Interviewer: The target is cilia- and flagella-associated protein 410, or possibly one domain of it: MKLTRKMVLSRAKASELHNVRKLNCWGSRLTDISICREMPSLEVITLSVNSVSTLEPVSQCRQLSELYLRRNRIASLTELSYLKGLPRLRVLWLAENPCCGADPHLYRMTVLRNLPNLQKLDNQGRCPH

The starting design is a 63-residue minibinder: MSDEREAYQLSMTRQMLDTVLKAFRNVANSKNPSEKSVREAFSLLEHFLKDVKDFAEDLARRR

The two are predicted to dock like this:
């Protein structure tokens, strides 16, 4: 299902997309979040338990600080390239996506190398040892 | 500030719970609910509990 303007404005209790700072779309059967390109002020988005496969729509959300994507369809860690340019991104949940693969240590090491400013990955601080 | 973040977390938790309850109501209101729709409702509940648990652990770290 596609994330619509009506759905966004209703859930964020906002009158305009450019004013949306926090958006909760948990468990909403979403596949297409392309409307995120119209939300430059977005700081927090909850997309856990959906079917999102690409992060390109949030690549220009320069205020984004928290991104929750647990249990989606992100197939490859190459999608992290869309997050590298986000200067304020500090919290990422990406567990239970295909991109996690079979090796949890390799997954975690790869994400933290690609996103050096990230403070938490999957609810664990950067230096969990 | 703390109050704004707590209000957002409560609103988010409520919306997650409403989504779970809607799934169970749809099953309960169906004459012949599919096995898939029943599994989906319980899957949403499982994921809700996982996410709420993680929020609780995050709040505990703040003291």
């Amino acid at each position: 299902m596609k994330l619509t303007r009506k759905m966004v404005l209703s859930r964020a209790k906002a009158s305009e997309l450019h004013n949306v700072r926090k958006l909760n779309c948990w468990g909403s059967r979403l596949t297409d979040i392309s409307i995120c390109r119209e939300m430059p002020s977005l700081e927090v988005i909850t997309l856990s338990v959906n079917s999102v496969s690409t992060l390109e729509p949030v690549s220009q959300c320069r205020q984004l600080s928290e991104l929750y994507l647990r249990r989606n369809r992100i197939a490859s860690l190459t999608e992290l390239s869309y997050l590298k340019g986000l200067p304020r991104l500090r919290v990422l949940w990406l567990a239970e996506n295909p991109c996690c693969g079979a090796d949890p240590h390799l997954y975690r090491m790869t994400v933290l190398r690609n996103l050096p400013n990230l403070q938490k990955l999957d609810n664990q601080g950067r230096c969990p040892h | 500030m703390s109050d704004e973040r707590e209000a957002y977390q409560l609103s988010m938790t409520r919306q997650m719970l409403d989504t779970v309850l809607k799934a169970f109501r749809n099953v309960a209101n169906s004459k012949n609910p599919s096995e898939k729709s029943v599994r989906e409702a319980f899957s949403l509940l499982e994921h809700f509990l996982k996410d709420v648990k993680d929020f609780a652990e995050d709040l505990a770290r703040r003291r």

What is the site like?

Designer: It spans several target strands, carrying Asn24, Tyr68 and Trp93, and loops carrying Trp26, Arg70, Arg71 and Lys120. Two binder helices lie against it. Every structure and outcome here is computed, and none is confirmed by experiment.

Interviewer: How does predicted affinity respond to Gln15Ser, in the binder's first helix?

Designer: It holds steady. Glutamine rests against target Asn24, while the shorter serine hydrogen-bonds to it, apparently an even trade. The starting design remains the current lead.

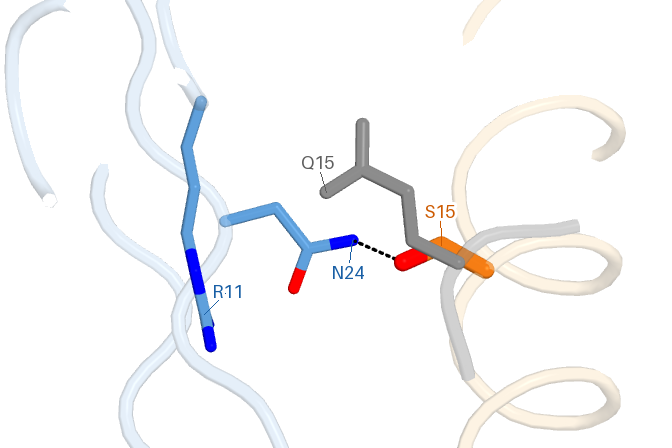
Gln15Ser, with the old side chain gray, the new one orange, and target Arg11 and Asn24 blue. Dashes in these pictures mark polar contacts in a single prediction; a bond that most other predictions lack is treated as absent in the text.

Interviewer: For the candidate with Glu4Gln and Glu40Arg, one in each helix, does binding shift either way?

Designer: No shift is predicted. Position 4 loses its faint contact with target Arg21 and Lys22. Arg40 lies against target Arg29, replacing a salt bridge with like charges, so that bridge seems dispensable. Neither change is kept.

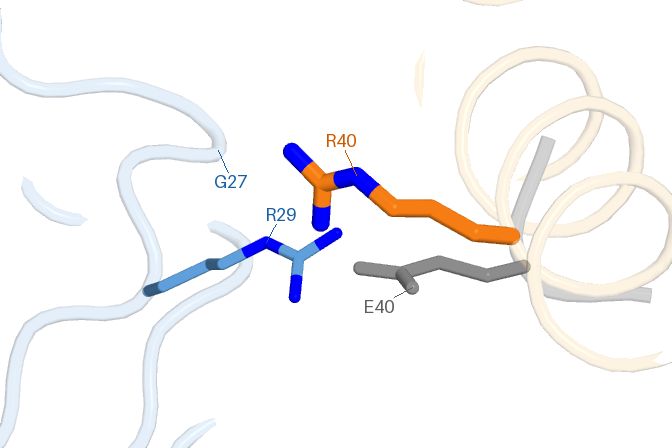
Glu40Arg beside target Gly27 and Arg29.

Interviewer: Would I regret ordering Glu4Asn?

Designer: Not really; predicted binding is unchanged. Glutamate only grazes target Arg21 and Lys22, and asparagine finds no lasting partner, so there seems little to lose. The current lead stands.

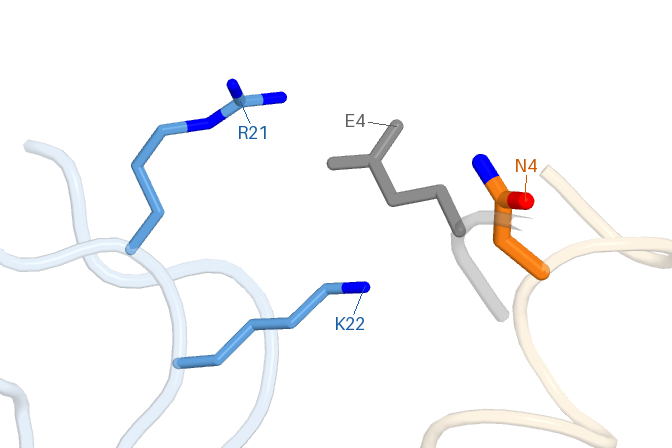
Glu4Asn near target Arg21 and Lys22.

Interviewer: Which way does binding move with Glu40Asp and Leu44Ala, in the second helix?

Designer: Downward, in the prediction, so both are dropped. Glu40 pairs with target Arg29 and Leu44 presses on target Trp26, but the candidate has no reliable placement to compare. Since position 40 tolerates arginine, I suspect the loss of leucine's hydrophobic bulk, though that change isn't isolated.

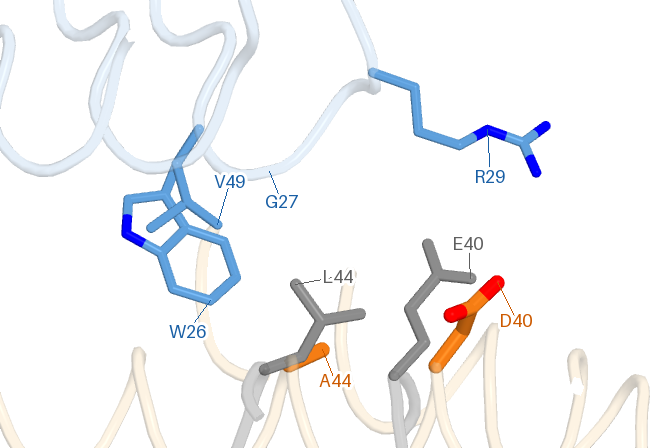
Leu44Ala and Glu40Asp with target Trp26, Gly27, Arg29 and Val49.

Interviewer: What happens to predicted affinity with Glu4Asp?

Designer: It stays level, and Glu4 remains. The shorter acid still brushes target Lys22 but no longer Arg21. Like the amides before it, it suggests this position contributes little in this design.

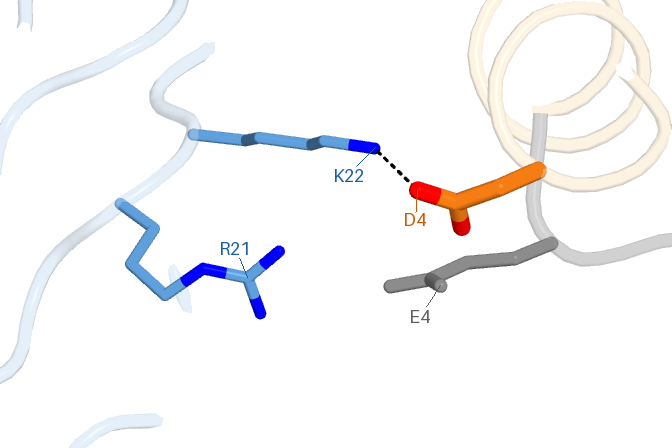
Glu4Asp near target Arg21 and Lys22.

Interviewer: Is there any shift in binding for Gln15Glu?

Designer: None is predicted. Glutamate hydrogen-bonds to target Asn24 where glutamine leans on it. As with serine, the new bond brings no evident advantage, and Gln15 stays.

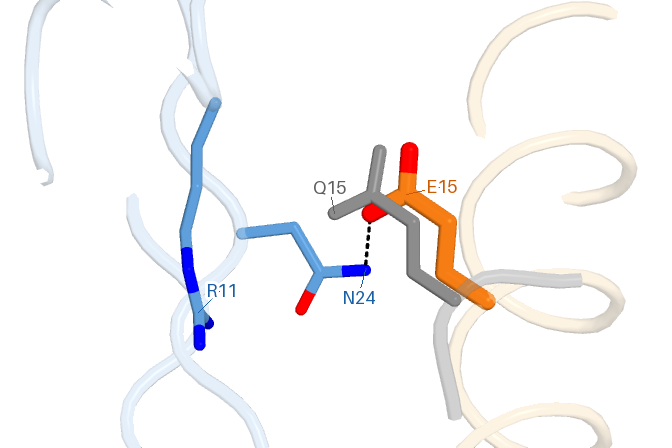
Gln15Glu with target Arg11 and Asn24.

Interviewer: Is His47Phe with Phe55Tyr, both in the second helix, an order I'd regret?

Designer: Not really; expected binding is about the same, and neither is kept. Phe47 retains histidine's contact with target Val49 and Arg71 and reaches Trp26, but gives up the hydrogen bond to Arg71. Tyr55 only skims target Trp93, where phenylalanine sits snugly. Gains and losses may cancel.

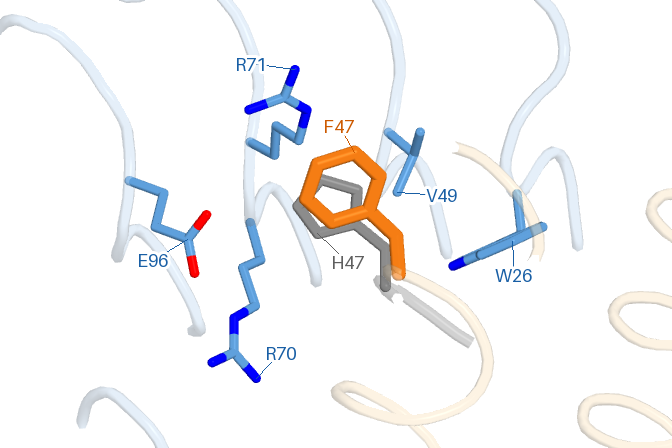
His47Phe among target Trp26, Val49, Arg70 and Arg71.

Interviewer: Where does binding go with His47Asp and Asp54Gly?

Designer: Upward, by prediction, making this the current lead. Asp47 stays against target Val49 and Arg71, forms salt bridges with Arg70 and Arg71, and adds a backbone hydrogen bond with Arg70. Binder Ser43 also gains a hydrogen bond to that Arg71. Gly54 loses contact with target Trp93 but keeps the backbone bond to Asn123. An acid plausibly suits the paired arginines despite target Glu96 nearby, though the two changes share the credit.

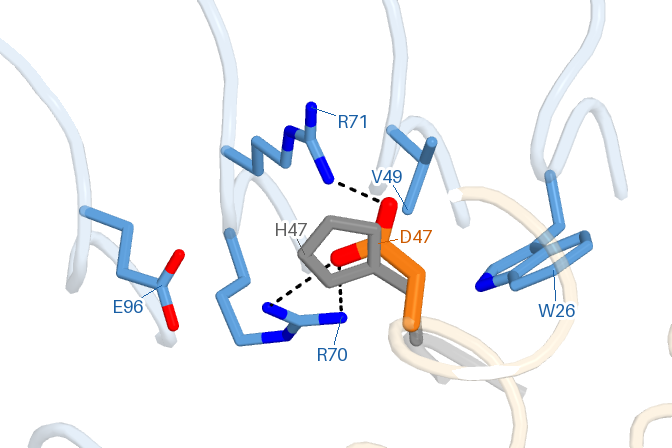
His47Asp among target Val49, Arg70, Arg71 and Glu96.

Interviewer: What does Tyr8Trp, in the first helix, do to predicted affinity?

Designer: It rises, and Trp8 joins the current lead. Tyrosine lies on target Lys22 and Val44 and hydrogen-bonds to Thr46. Tryptophan gives up that bond but spreads onto target Leu23 and Asn24 as well. Broader coverage of the strands seems to outweigh both the lost bond and binder Gln15's lost packing against target Asn24.

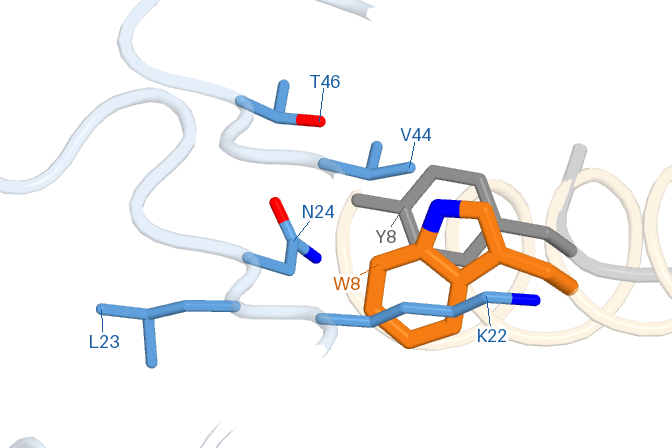
Tyr8Trp with target Lys22, Leu23, Asn24, Val44 and Thr46.

Interviewer: For Leu44His with Phe55Asn, what is the direction of any change?

Designer: Downward: modelled binding deteriorates, and both are discarded. Leu44 sits against target Trp26, whereas histidine only grazes Trp26 and Val49. Asn55 loses phenylalanine's hold on target Tyr68 and Trp93, and binder Gly54's bond to target Asn123 goes too. Polar replacements probably cover these aromatic patches poorly.

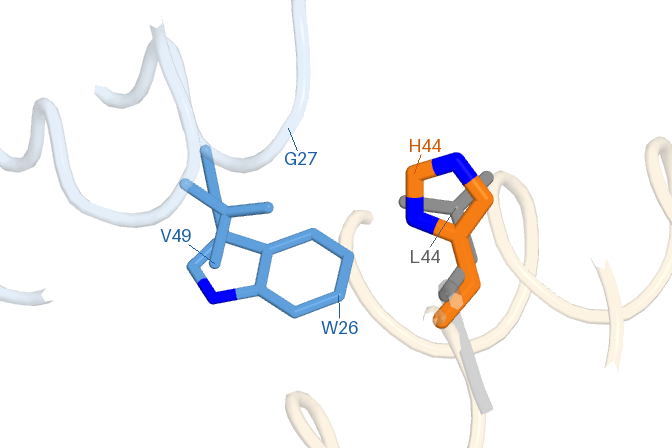
Leu44His beside target Trp26, Gly27 and Val49.

Interviewer: Would I regret Arg5Glu in the first helix with Asp58Tyr in the second?

Designer: Not really; computed binding is unchanged, and the current lead stays. Salt bridges from Arg5 to target Glu66 and Asp58 to target Lys120 vanish, leaving Glu5 brushing target Arg90 and Tyr58 without a partner. Binder Glu4, Gly54 and Phe55 also lose contacts with target Lys22, Asn123 and Trp93, respectively. The contacts don't explain why this costs nothing.

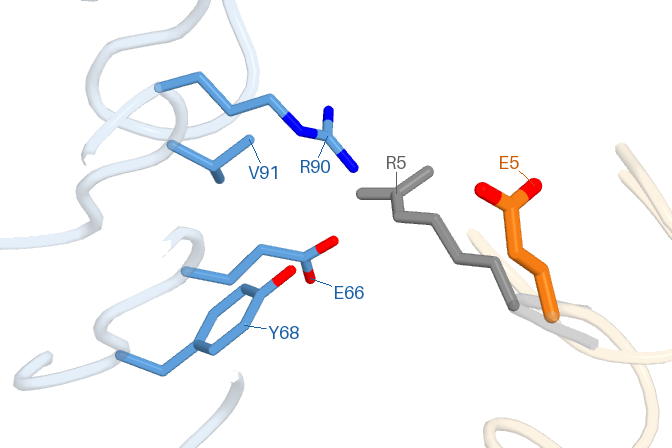
Arg5Glu near target Glu66, Tyr68 and Arg90.

Interviewer: Which direction does binding take with Val52Gly, in the second helix?

Designer: Upward, as modelled, so Gly52 is carried forward. Neither residue makes lasting contact with the target, so the contacts offer no explanation. Removing the side chain might let the helices settle differently, but that is conjecture.

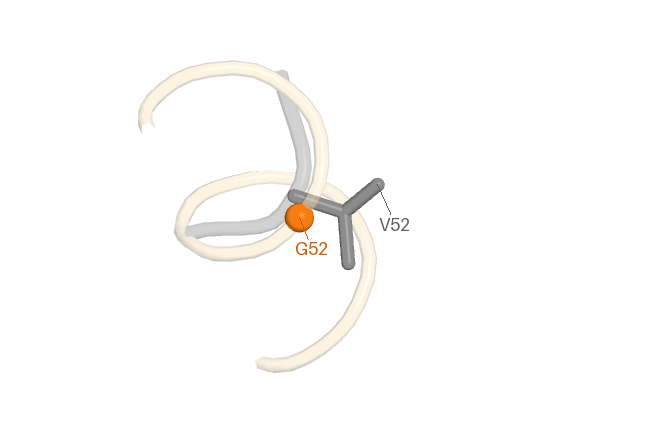
Val52Gly, with no target residue close enough to draw.

Interviewer: How does predicted affinity change with Phe55Met?

Designer: It falls, so Phe55 stays. Its ring nestles against target Tyr68 and Trp93, while methionine hardly reaches Trp93. A flexible chain seems a poor substitute, and tyrosine's weaker contact earlier hints that the fit is particular to phenylalanine. A new hydrogen bond from binder Glu57 to target Asn123 doesn't compensate.

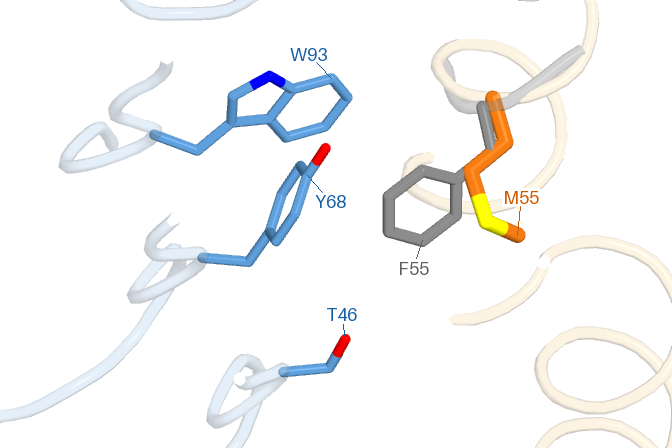
Phe55Met with target Thr46, Tyr68 and Trp93.

Interviewer: For Val20Glu, in the first helix, does binding shift?

Designer: Sharply downward: predicted binding is far worse, and Val20 stays. Valine touches target Trp26, while glutamate makes no stable contact, although binder Gln15 regains its packing on target Asn24. A charged group is probably costly in this hydrophobic spot.

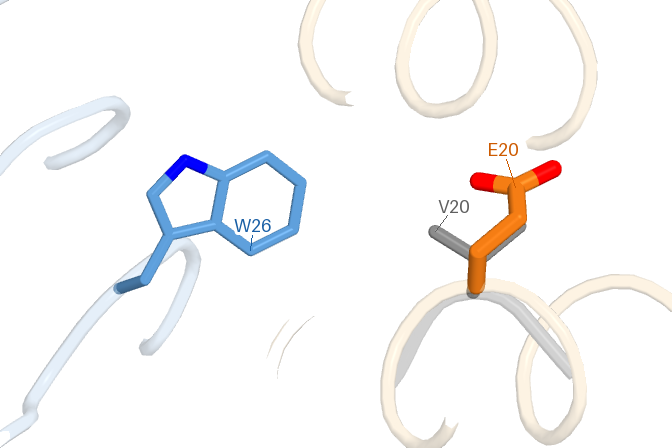
Val20Glu beside target Trp26.

Interviewer: Would ordering Glu57Asp, in the second helix, be cause for regret?

Designer: Not really; binding is predicted to be much the same. Either acid merely skims target Asn123, so length seems unimportant here. Glu57 remains.

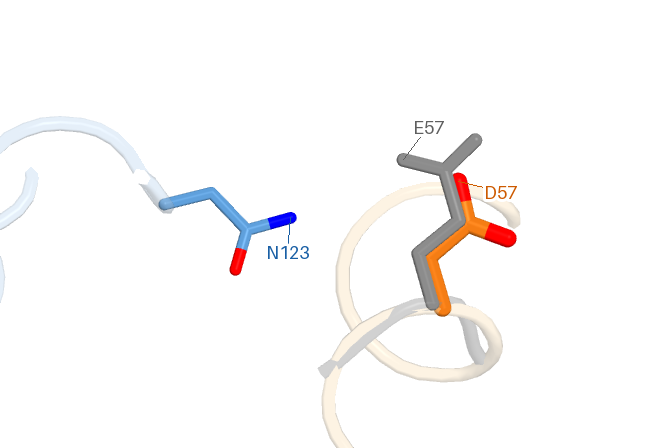
Glu57Asp near target Asn123.

Interviewer: Which way does binding go with Arg5Lys and Asp51Glu?

Designer: Steeply downward in the prediction, and neither is kept. In the current lead, Arg5 pairs with target Glu66, while Asp51, on the second helix, hydrogen-bonds to target Trp26 and forms a salt bridge with Arg70. The candidate can't be placed with confidence, so its contacts are unknown. Position 5 tolerates glutamate in an earlier pair, so I suspect the extra length at 51, without proof.

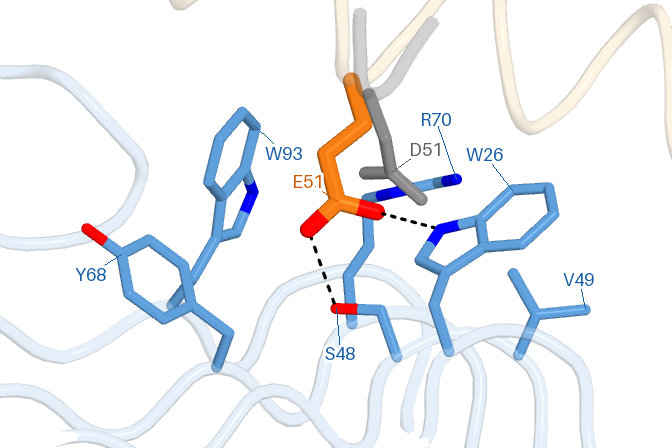
Asp51Glu among target Trp26, Ser48, Tyr68 and Arg70.

Interviewer: Describe predicted affinity after Met16Asn, Arg61Glu and Arg62Ser.

Designer: It rises, and all three enter the current lead. In the first helix, Asn16 keeps methionine's contact with target Trp26 and adds a hydrogen bond to Asn24. Near the binder's end, both arginines sit close to the positive target Lys120. Glu61 forms a salt bridge with it instead, giving up hydrogen bonds to target Asn123, while Ser62 has no regular partner. Relieved repulsion is plausible, but no change is isolated, and binder Arg5 also gains packing against target Glu66.

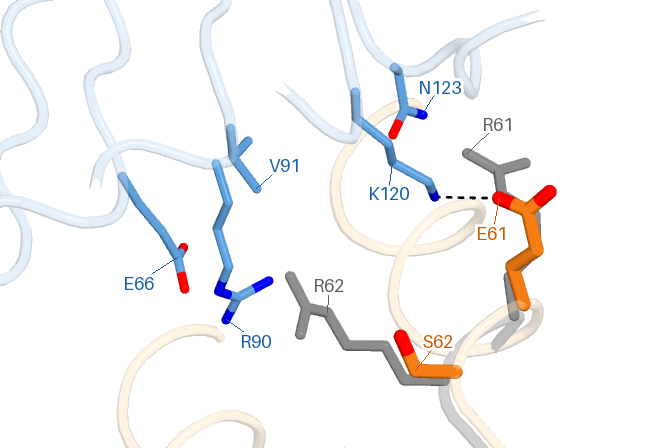
Arg61Glu and Arg62Ser with target Arg90, Lys120 and Asn123.

Interviewer: For Ala28Leu, in the first helix, is there movement either way?

Designer: None is predicted. Neither side chain engages the target, so the added bulk presumably has nothing to cover. Ala28 stays.

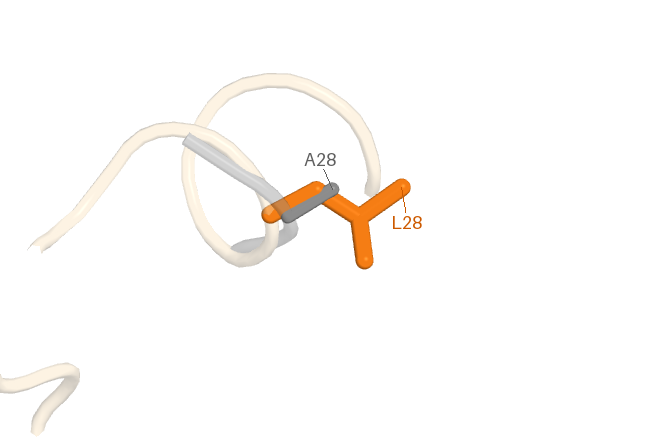
Ala28Leu, with no target residue near enough to show.

Interviewer: Which design comes out best overall?

Designer: The one carrying Tyr8Trp, Met16Asn, His47Asp, Val52Gly, Asp54Gly, Arg61Glu and Arg62Ser. Its predicted binding is far better than the starting design's, and its interface is confidently modelled.

Its sequence is: MSDEREAWQLSMTRQNLDTVLKAFRNVANSKNPSEKSVREAFSLLEDFLKDGKGFAEDLAESR

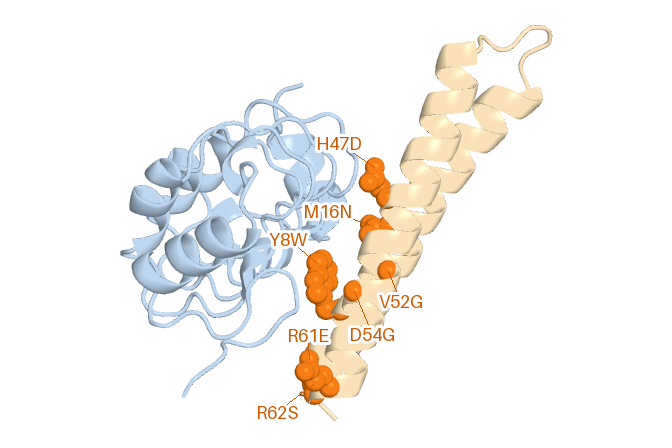
The final complex, with the target pale blue, the binder pale orange, and side chains that differ from the start as orange spheres.

Interviewer: So what does this target want from a binder?

Designer: The predictions favor hydrophobic cover for target Trp26, supplied by binder Val20, Leu44 and Phe48, although Phe48 is never varied. They favor a broad tryptophan at binder position 8 across the strands, and phenylalanine at 55 against target Tyr68 and Trp93.

They also favor acids facing the target's basic loops: binder Asp47 and Asp51 at the target's Arg70 and Arg71 patch, and binder Glu61 by target Lys120. That evidence comes from combined changes, as does the case for binder Asn16, Gly54 and Ser62. Glycine at 52 helps for reasons unclear.

Binder positions 4, 15, 28 and 57 seem tolerant of the substitutions tried. The predictions argue against charge at 20 and methionine at 55, and more tentatively against small or polar residues at 44, a longer acid at 51, and positive charges near target Lys120.